The target was a bacterial transcriptional regulator of the XRE family.

Target sequence: MNSLKLFGKRLKELRKINKLTQEQLSEIIGLDPKQICRIENGACFTTFETLQKISKVFNVEISDLFFFEHKKPKDALINEMNEIFQSASDDQIQLIYKIVKAINF

Starting minibinder: SIVEDMTVETIAVLSDIADKGGPKEAAELLEEVIEELEEMLEEEPEEAEAIEFAIDNFEDFLEYLKKKQ

All structures and effects described here were computed, and none was confirmed by experiment.

## Variant 1

Combining E4Q and V8N in the binder's first helix with D60E in its third was predicted to impair binding severely. Glu4 had rested against the target's Leu4, Val8 against its Ser3, Phe45 and Phe66, and Asp60 against its Phe48. The variant could not be placed reliably, so its contacts were unknown. A polar amide replacing valine among aromatic rings was a plausible cause, though it was not tested alone.

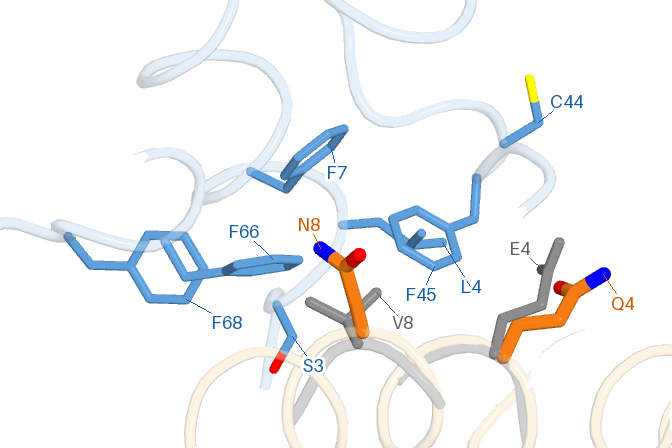
V8N and E4Q overlaid on the earlier pose near target Leu4, Phe45 and Phe66, with old side chains gray, new ones orange and target residues blue. Here and below, any dashes link polar atoms that lie close in one sampled model; a bond that most other predictions lack is treated as absent in the text.

## Variant 2

E9N with Y64N gave a large predicted loss against the starting design, which remained the baseline. In the first helix, Asn9 preserved the glutamate's hydrogen bond to target Ser3 but packed less against it. In the third, Tyr64 had spanned target Phe48 and Ile62, whereas asparagine reached only Phe48, probably leaving a hydrophobic patch poorly covered.

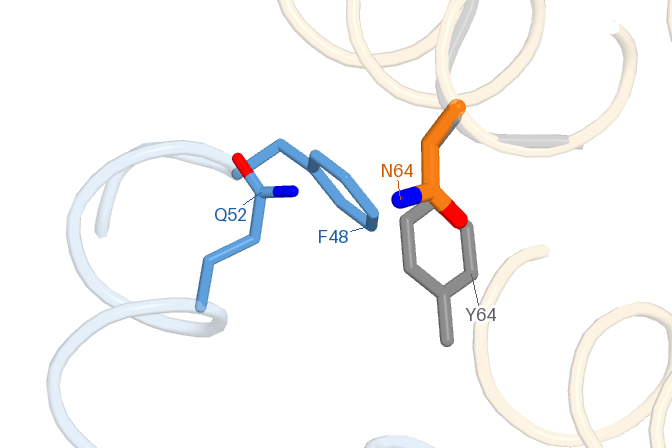
Y64N beside target Phe48 and Gln52, with the old binder overlaid on the new pose.

## Variant 3

The first-helix substitutions D5E, S15A and D16S left predicted binding essentially unchanged and were not kept. The longer Glu5 moved from target Ser3 to Asn2 and Leu4. Ala15 sat against target Ile62 and Ser63 just as serine had, suggesting that the hydroxyl was dispensable, and position 16 still only grazed Ser63.

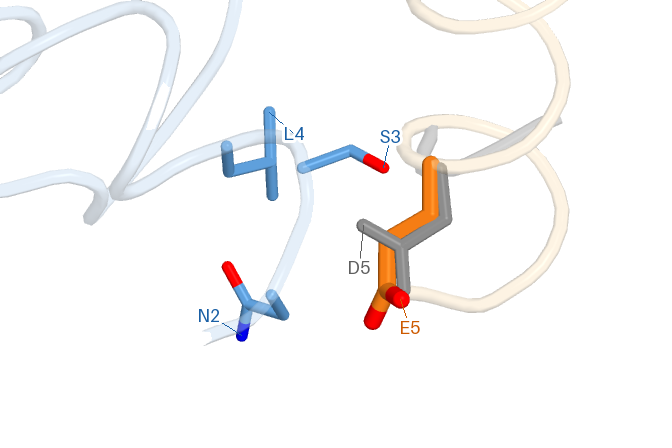
D5E near target Asn2, Ser3 and Leu4, with the old binder superposed.

## Variant 4

A variant carrying E4W and Y64D was far inferior by the score. Trp4 retained the contact with target Leu4 and also reached Phe45. Asp64 stayed against target Phe48 and hydrogen-bonded to Gln52, but gave up Ile62. As in variant 2, a small polar replacement for Tyr64 accompanied a large loss, suggesting that the new bond could not make up for the ring.

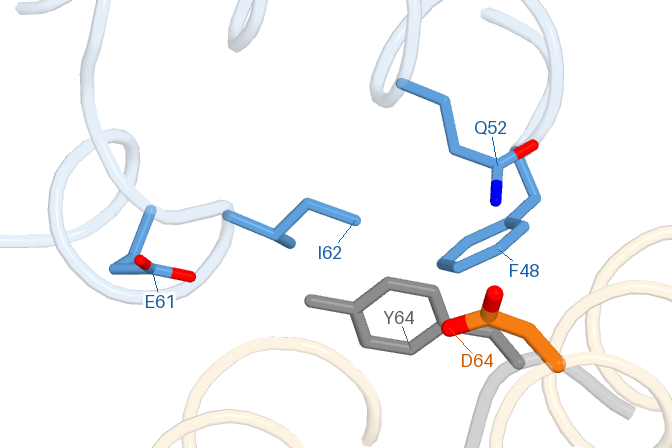
Y64D among target Phe48, Gln52, Glu61 and Ile62.

## Variant 5

Together, E9F and N57E were predicted to impair binding greatly. Phe9 could not hydrogen-bond to target Ser3 and lay against Ile99 and Ile103 instead. In the third helix, Asn57 had bonded to the target backbone at Thr46 and Phe48, while Glu57 held on to Phe48 and still touched Thr47. A carboxylate cannot donate a hydrogen bond as an amide does, which may explain the lost Thr46 link.

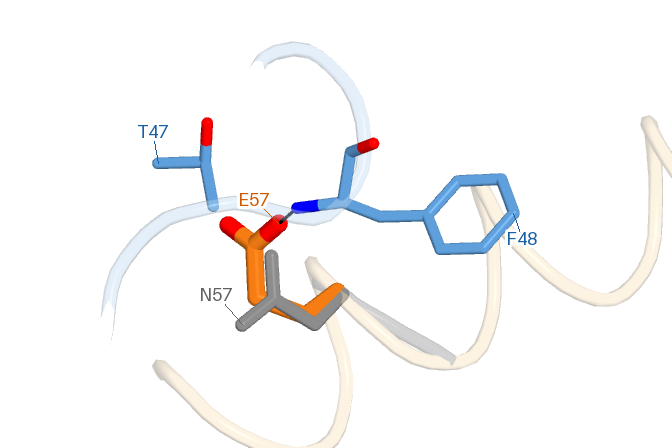
N57E beside target Thr47 and Phe48, with the old binder overlaid.

## Variant 6

With D5E, E9N and K68R, predicted binding stayed about level, and the baseline stood. Glu5 again shifted to target Asn2 and Leu4, and Asn9 again bonded to Ser3. Near the binder's C-terminus, Arg68 only brushed target Glu61, so the salt bridge made by Lys68 appeared expendable. Tolerance of E9N here pointed to Y64N as the likelier problem in variant 2.

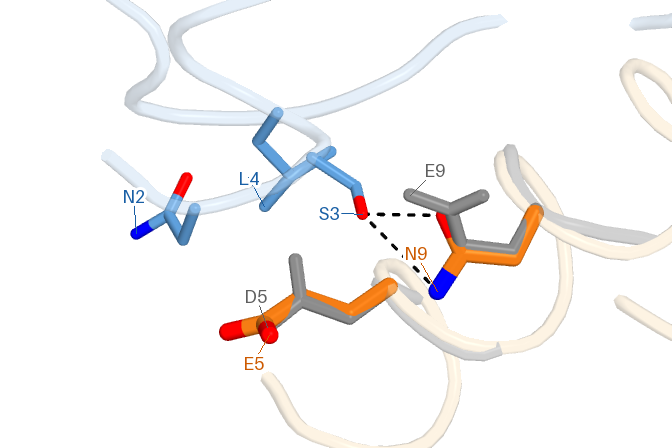
D5E and E9N near target Asn2, Ser3 and Leu4, with the old binder superposed.

## Variant 7

D5F, I11M and A12Y, all in the first helix, brought a steep predicted loss. Phe5 scarcely met target Asn2 and Ser3. Ile11 had nestled among target Phe45, Phe48, Leu51 and Phe66, and methionine kept the rings but missed Leu51. Tyr12 contacted Phe66 as alanine had. Because binder Ser15 also left target Ile62, the added bulk may have kept the helix from seating closely.

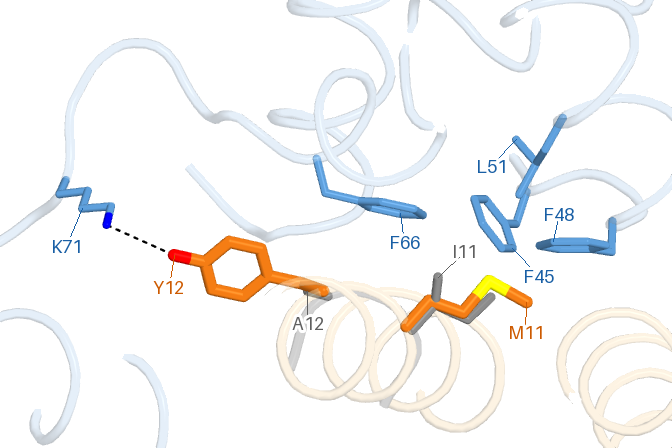
I11M and A12Y near target Phe45, Phe48, Leu51 and Phe66, with the old binder overlaid.

## Variant 8

The combination of T7Q, S15A and D60Q was predicted to improve binding and became the baseline. Gln7 still lay against target Phe45, and Ala15 against Ile62 and Ser63. Gln60 remained on target Phe48 and added a hydrogen bond to the Glu49 backbone. A longer, neutral side chain plausibly suited the approach to that acidic residue, although no substitution was isolated. Elsewhere, binder Val8 gained target Leu4 and Phe68 and binder Glu9 bonded to His70, while binder Ile11 slipped off Leu51.

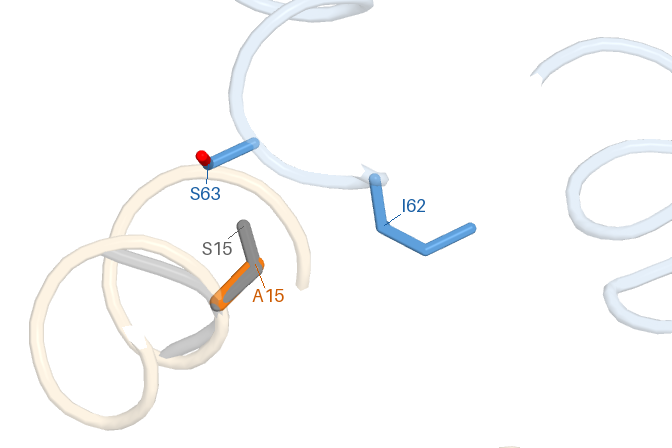
S15A beside target Ile62 and Ser63, with the old binder superposed.

## Variant 9

K20M, E36A and F61Y together were inferior to the new baseline by the score. Position 20 in the first helix, previously without a stable partner, now reached target Phe105. In the second helix, Ala36 escaped the like charge of target Asp91 but lost Gln92. Tyr61 met target Phe48 as phenylalanine had. These contacts did not clearly explain the result, though binder Glu9 also lost target His70, and binder Glu32 left Leu95.

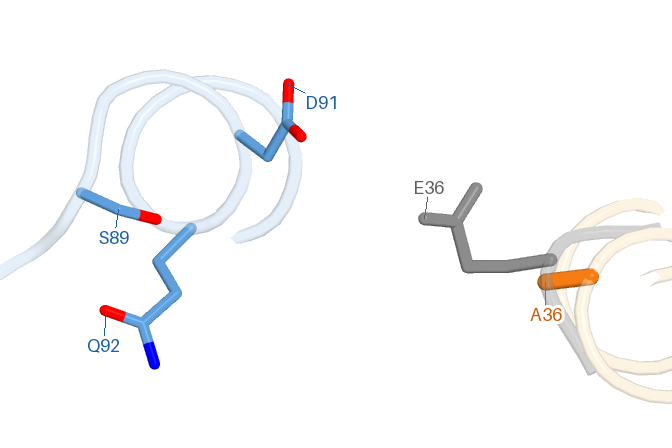
E36A near target Ser89, Asp91 and Gln92.

## Variant 10

A predicted loss followed D5V and I17T in the first helix. In the baseline, Asp5 touched target Asn2 and Ser3 and bonded to the backbone of Ser3 and Leu4. Valine, whose side chain cannot hydrogen-bond, retained only Asn2. The smaller, polar Thr17 largely withdrew from target Ala102, against which isoleucine had packed. Either change could have contributed.

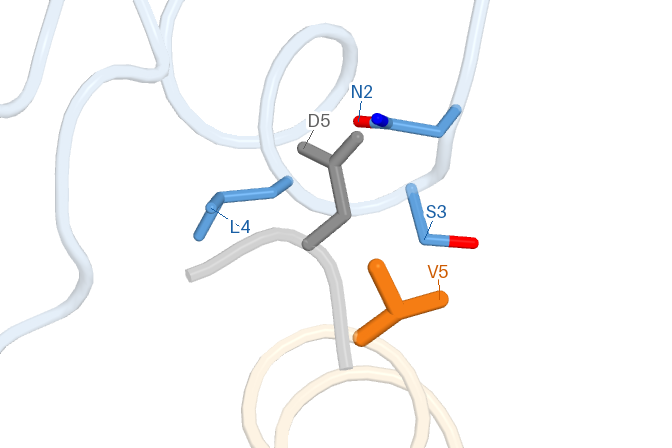
D5V beside target Asn2, Ser3 and Leu4.

## Variant 11

The score ranked Q7L with E9R and N57E far below the baseline. Leu7 kept the contact with target Phe45. Arg9 touched target Ser3 but lacked the glutamate's hydrogen bonds to Ser3 and His70, and Glu57 again missed the Thr46 backbone. Both variants with N57E also lost the bond from position 9 to Ser3, so the two effects could not be separated.

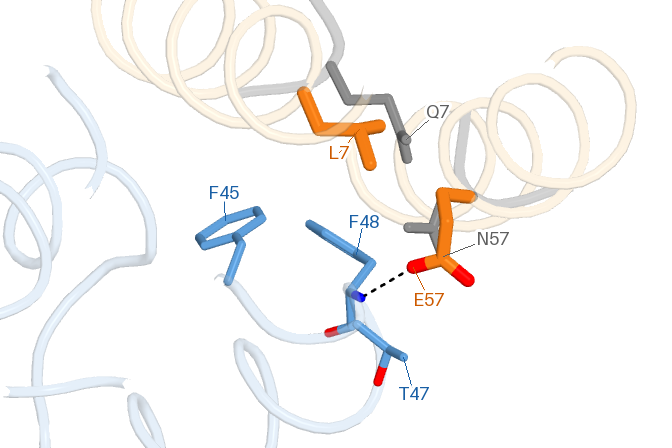
N57E and Q7L near target Phe45, Thr47 and Phe48, with the old binder overlaid.

## Variant 12

Pairing E32P with Q60L was predicted to impair binding. Glu32 had packed against target Leu95 and formed a salt bridge with Lys98, whereas proline, which tends to disrupt helices, met Ala102 in a shifted pose. Leu60 stayed on target Phe48 but could not bond to the Glu49 backbone. Losing either polar link, or straining the second helix, might have been responsible.

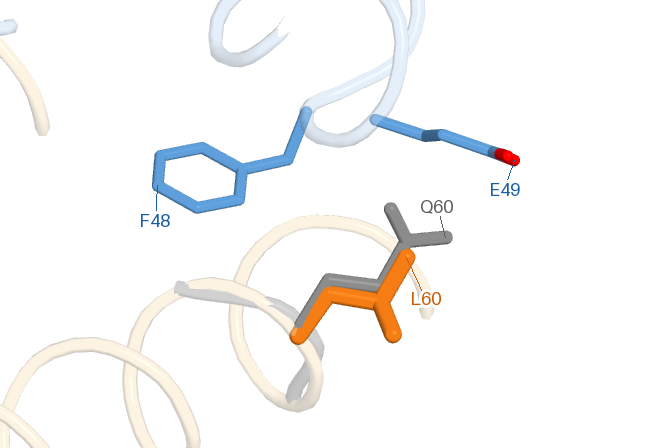
Q60L beside target Phe48 and Glu49, with the old binder superposed.

## Variant 13

For E9K with F61Y, the predicted loss was large. Lys9, like arginine, touched target Ser3 without bonding to it or to His70, while Tyr61 remained against target Phe48. F61Y had accompanied a milder loss in variant 9, so the charge reversal probably added to the damage, consistent with position 9 needing a hydrogen-bond acceptor.

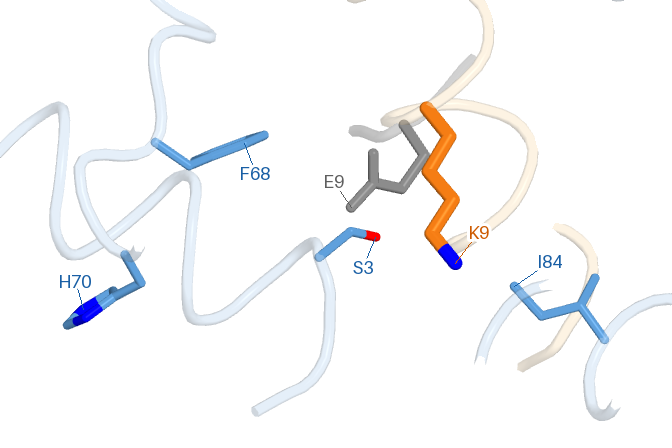
E9K near target Ser3, Phe68 and His70.

## Variant 14

Q7R, L29Y and E36R made little difference to predicted binding and were not retained. Arg7 kept target Phe45 and added a bond to the Thr46 backbone. The pose shifted, with the second helix changing partners: position 29 went from target Lys98 and Ile99 to Asn104, and position 36 from the vicinity of Asp91 and Gln92 to Ala102. That helix's placement therefore seemed adaptable.

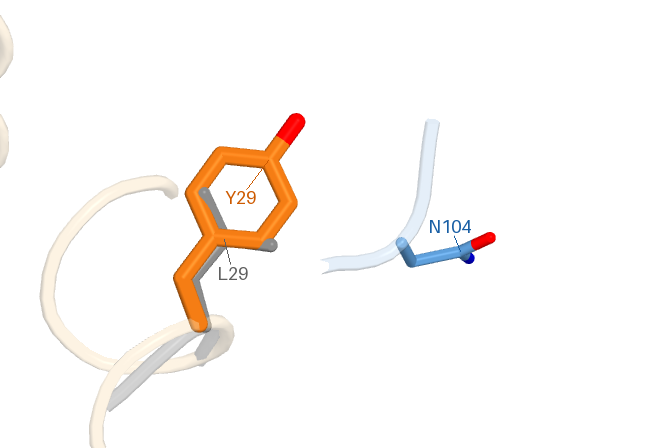
L29Y beside target Asn104, with the old binder overlaid.

## Variant 15

A12G with D16A was superior by the score, and both were carried into the baseline. Gly12 all but lost alanine's contact with target Phe66, and Ala16, like aspartate, only skimmed Ser63. The new contacts arose elsewhere, between binder Val8 and target Phe7 and between binder Asn57 and target Phe48. Trimming the first helix may have let it settle closer, which would fit the loss with Tyr12, but neither substitution was tested alone.

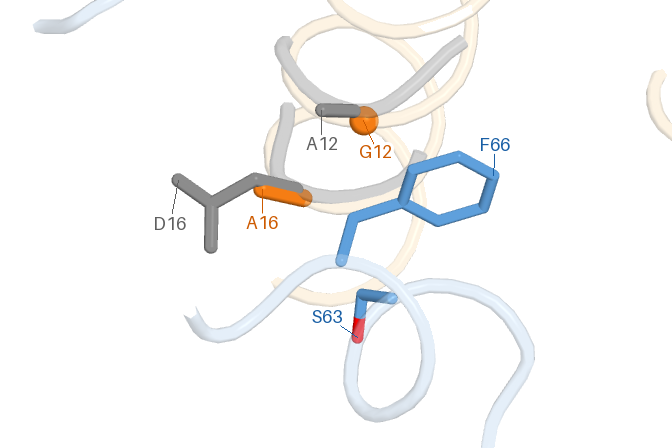
A12G and D16A facing target Ser63 and Phe66.

## Variant 16

Predicted binding held roughly steady with E4N, D19E and E36G, so the baseline was unchanged. Asn4 still touched target Leu4. In the first helix, Glu19 kept aspartate's bond to target Ser63 and added bonds to the backbone of Ile62 and Ser63, but remained near the like-charged Glu61. Gly36 gave up both packing and likely repulsion with target Asp91. Gains and costs may have cancelled.

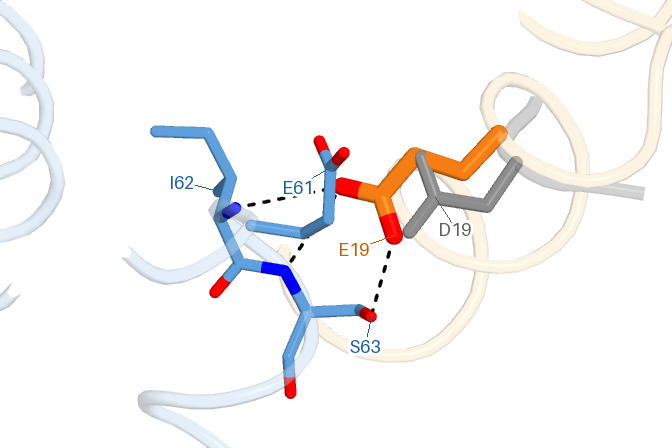
D19E beside target Glu61, Ile62 and Ser63.

## The resulting design

The best design was variant 15, carrying T7Q, A12G, S15A, D16A and D60Q. It was far superior to the start by the score, with a confidently modelled interface.

Final sequence: SIVEDMQVETIGVLAAIADKGGPKEAAELLEEVIEELEEMLEEEPEEAEAIEFAIDNFEQFLEYLKKKQ

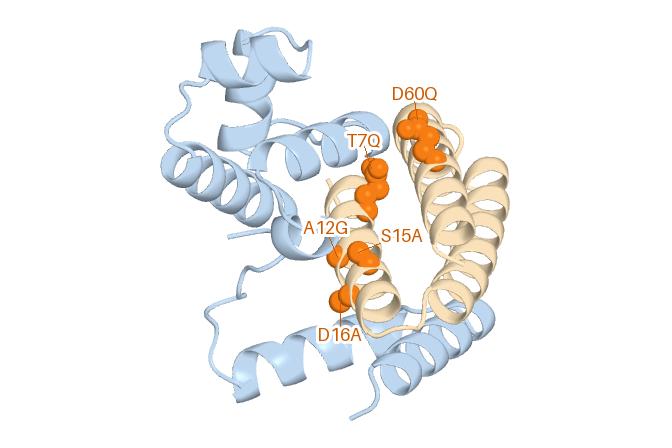
The final complex, with the target pale blue, the binder pale orange and side chains differing from the start as orange spheres.

The predictions favored hydrophobic coverage of the target's Phe45, Phe48, Ile62 and Phe66, supplied by binder Val8, Ile11, Phe61 and Tyr64, with small residues at binder positions 12, 15 and 16. Around that core they favored a hydrogen-bond acceptor at 9 for target Ser3, an acidic residue at 5 near the target's N-terminus, and neutral amides at 57 and 60 for the target backbone from Thr46 to Glu49. Binder Ile17 and Glu32 supported a second patch around target Leu95, Lys98 and Ala102, while positions 7 and 36 accepted varied side chains.

Although substitutions were always tested in combination, the predictions argued most strongly against small polar residues at binder position 64, basic or aromatic residues at 9 and glutamate at 57, and more tentatively against a polar residue at 8, bulk at 12 or tyrosine at 61.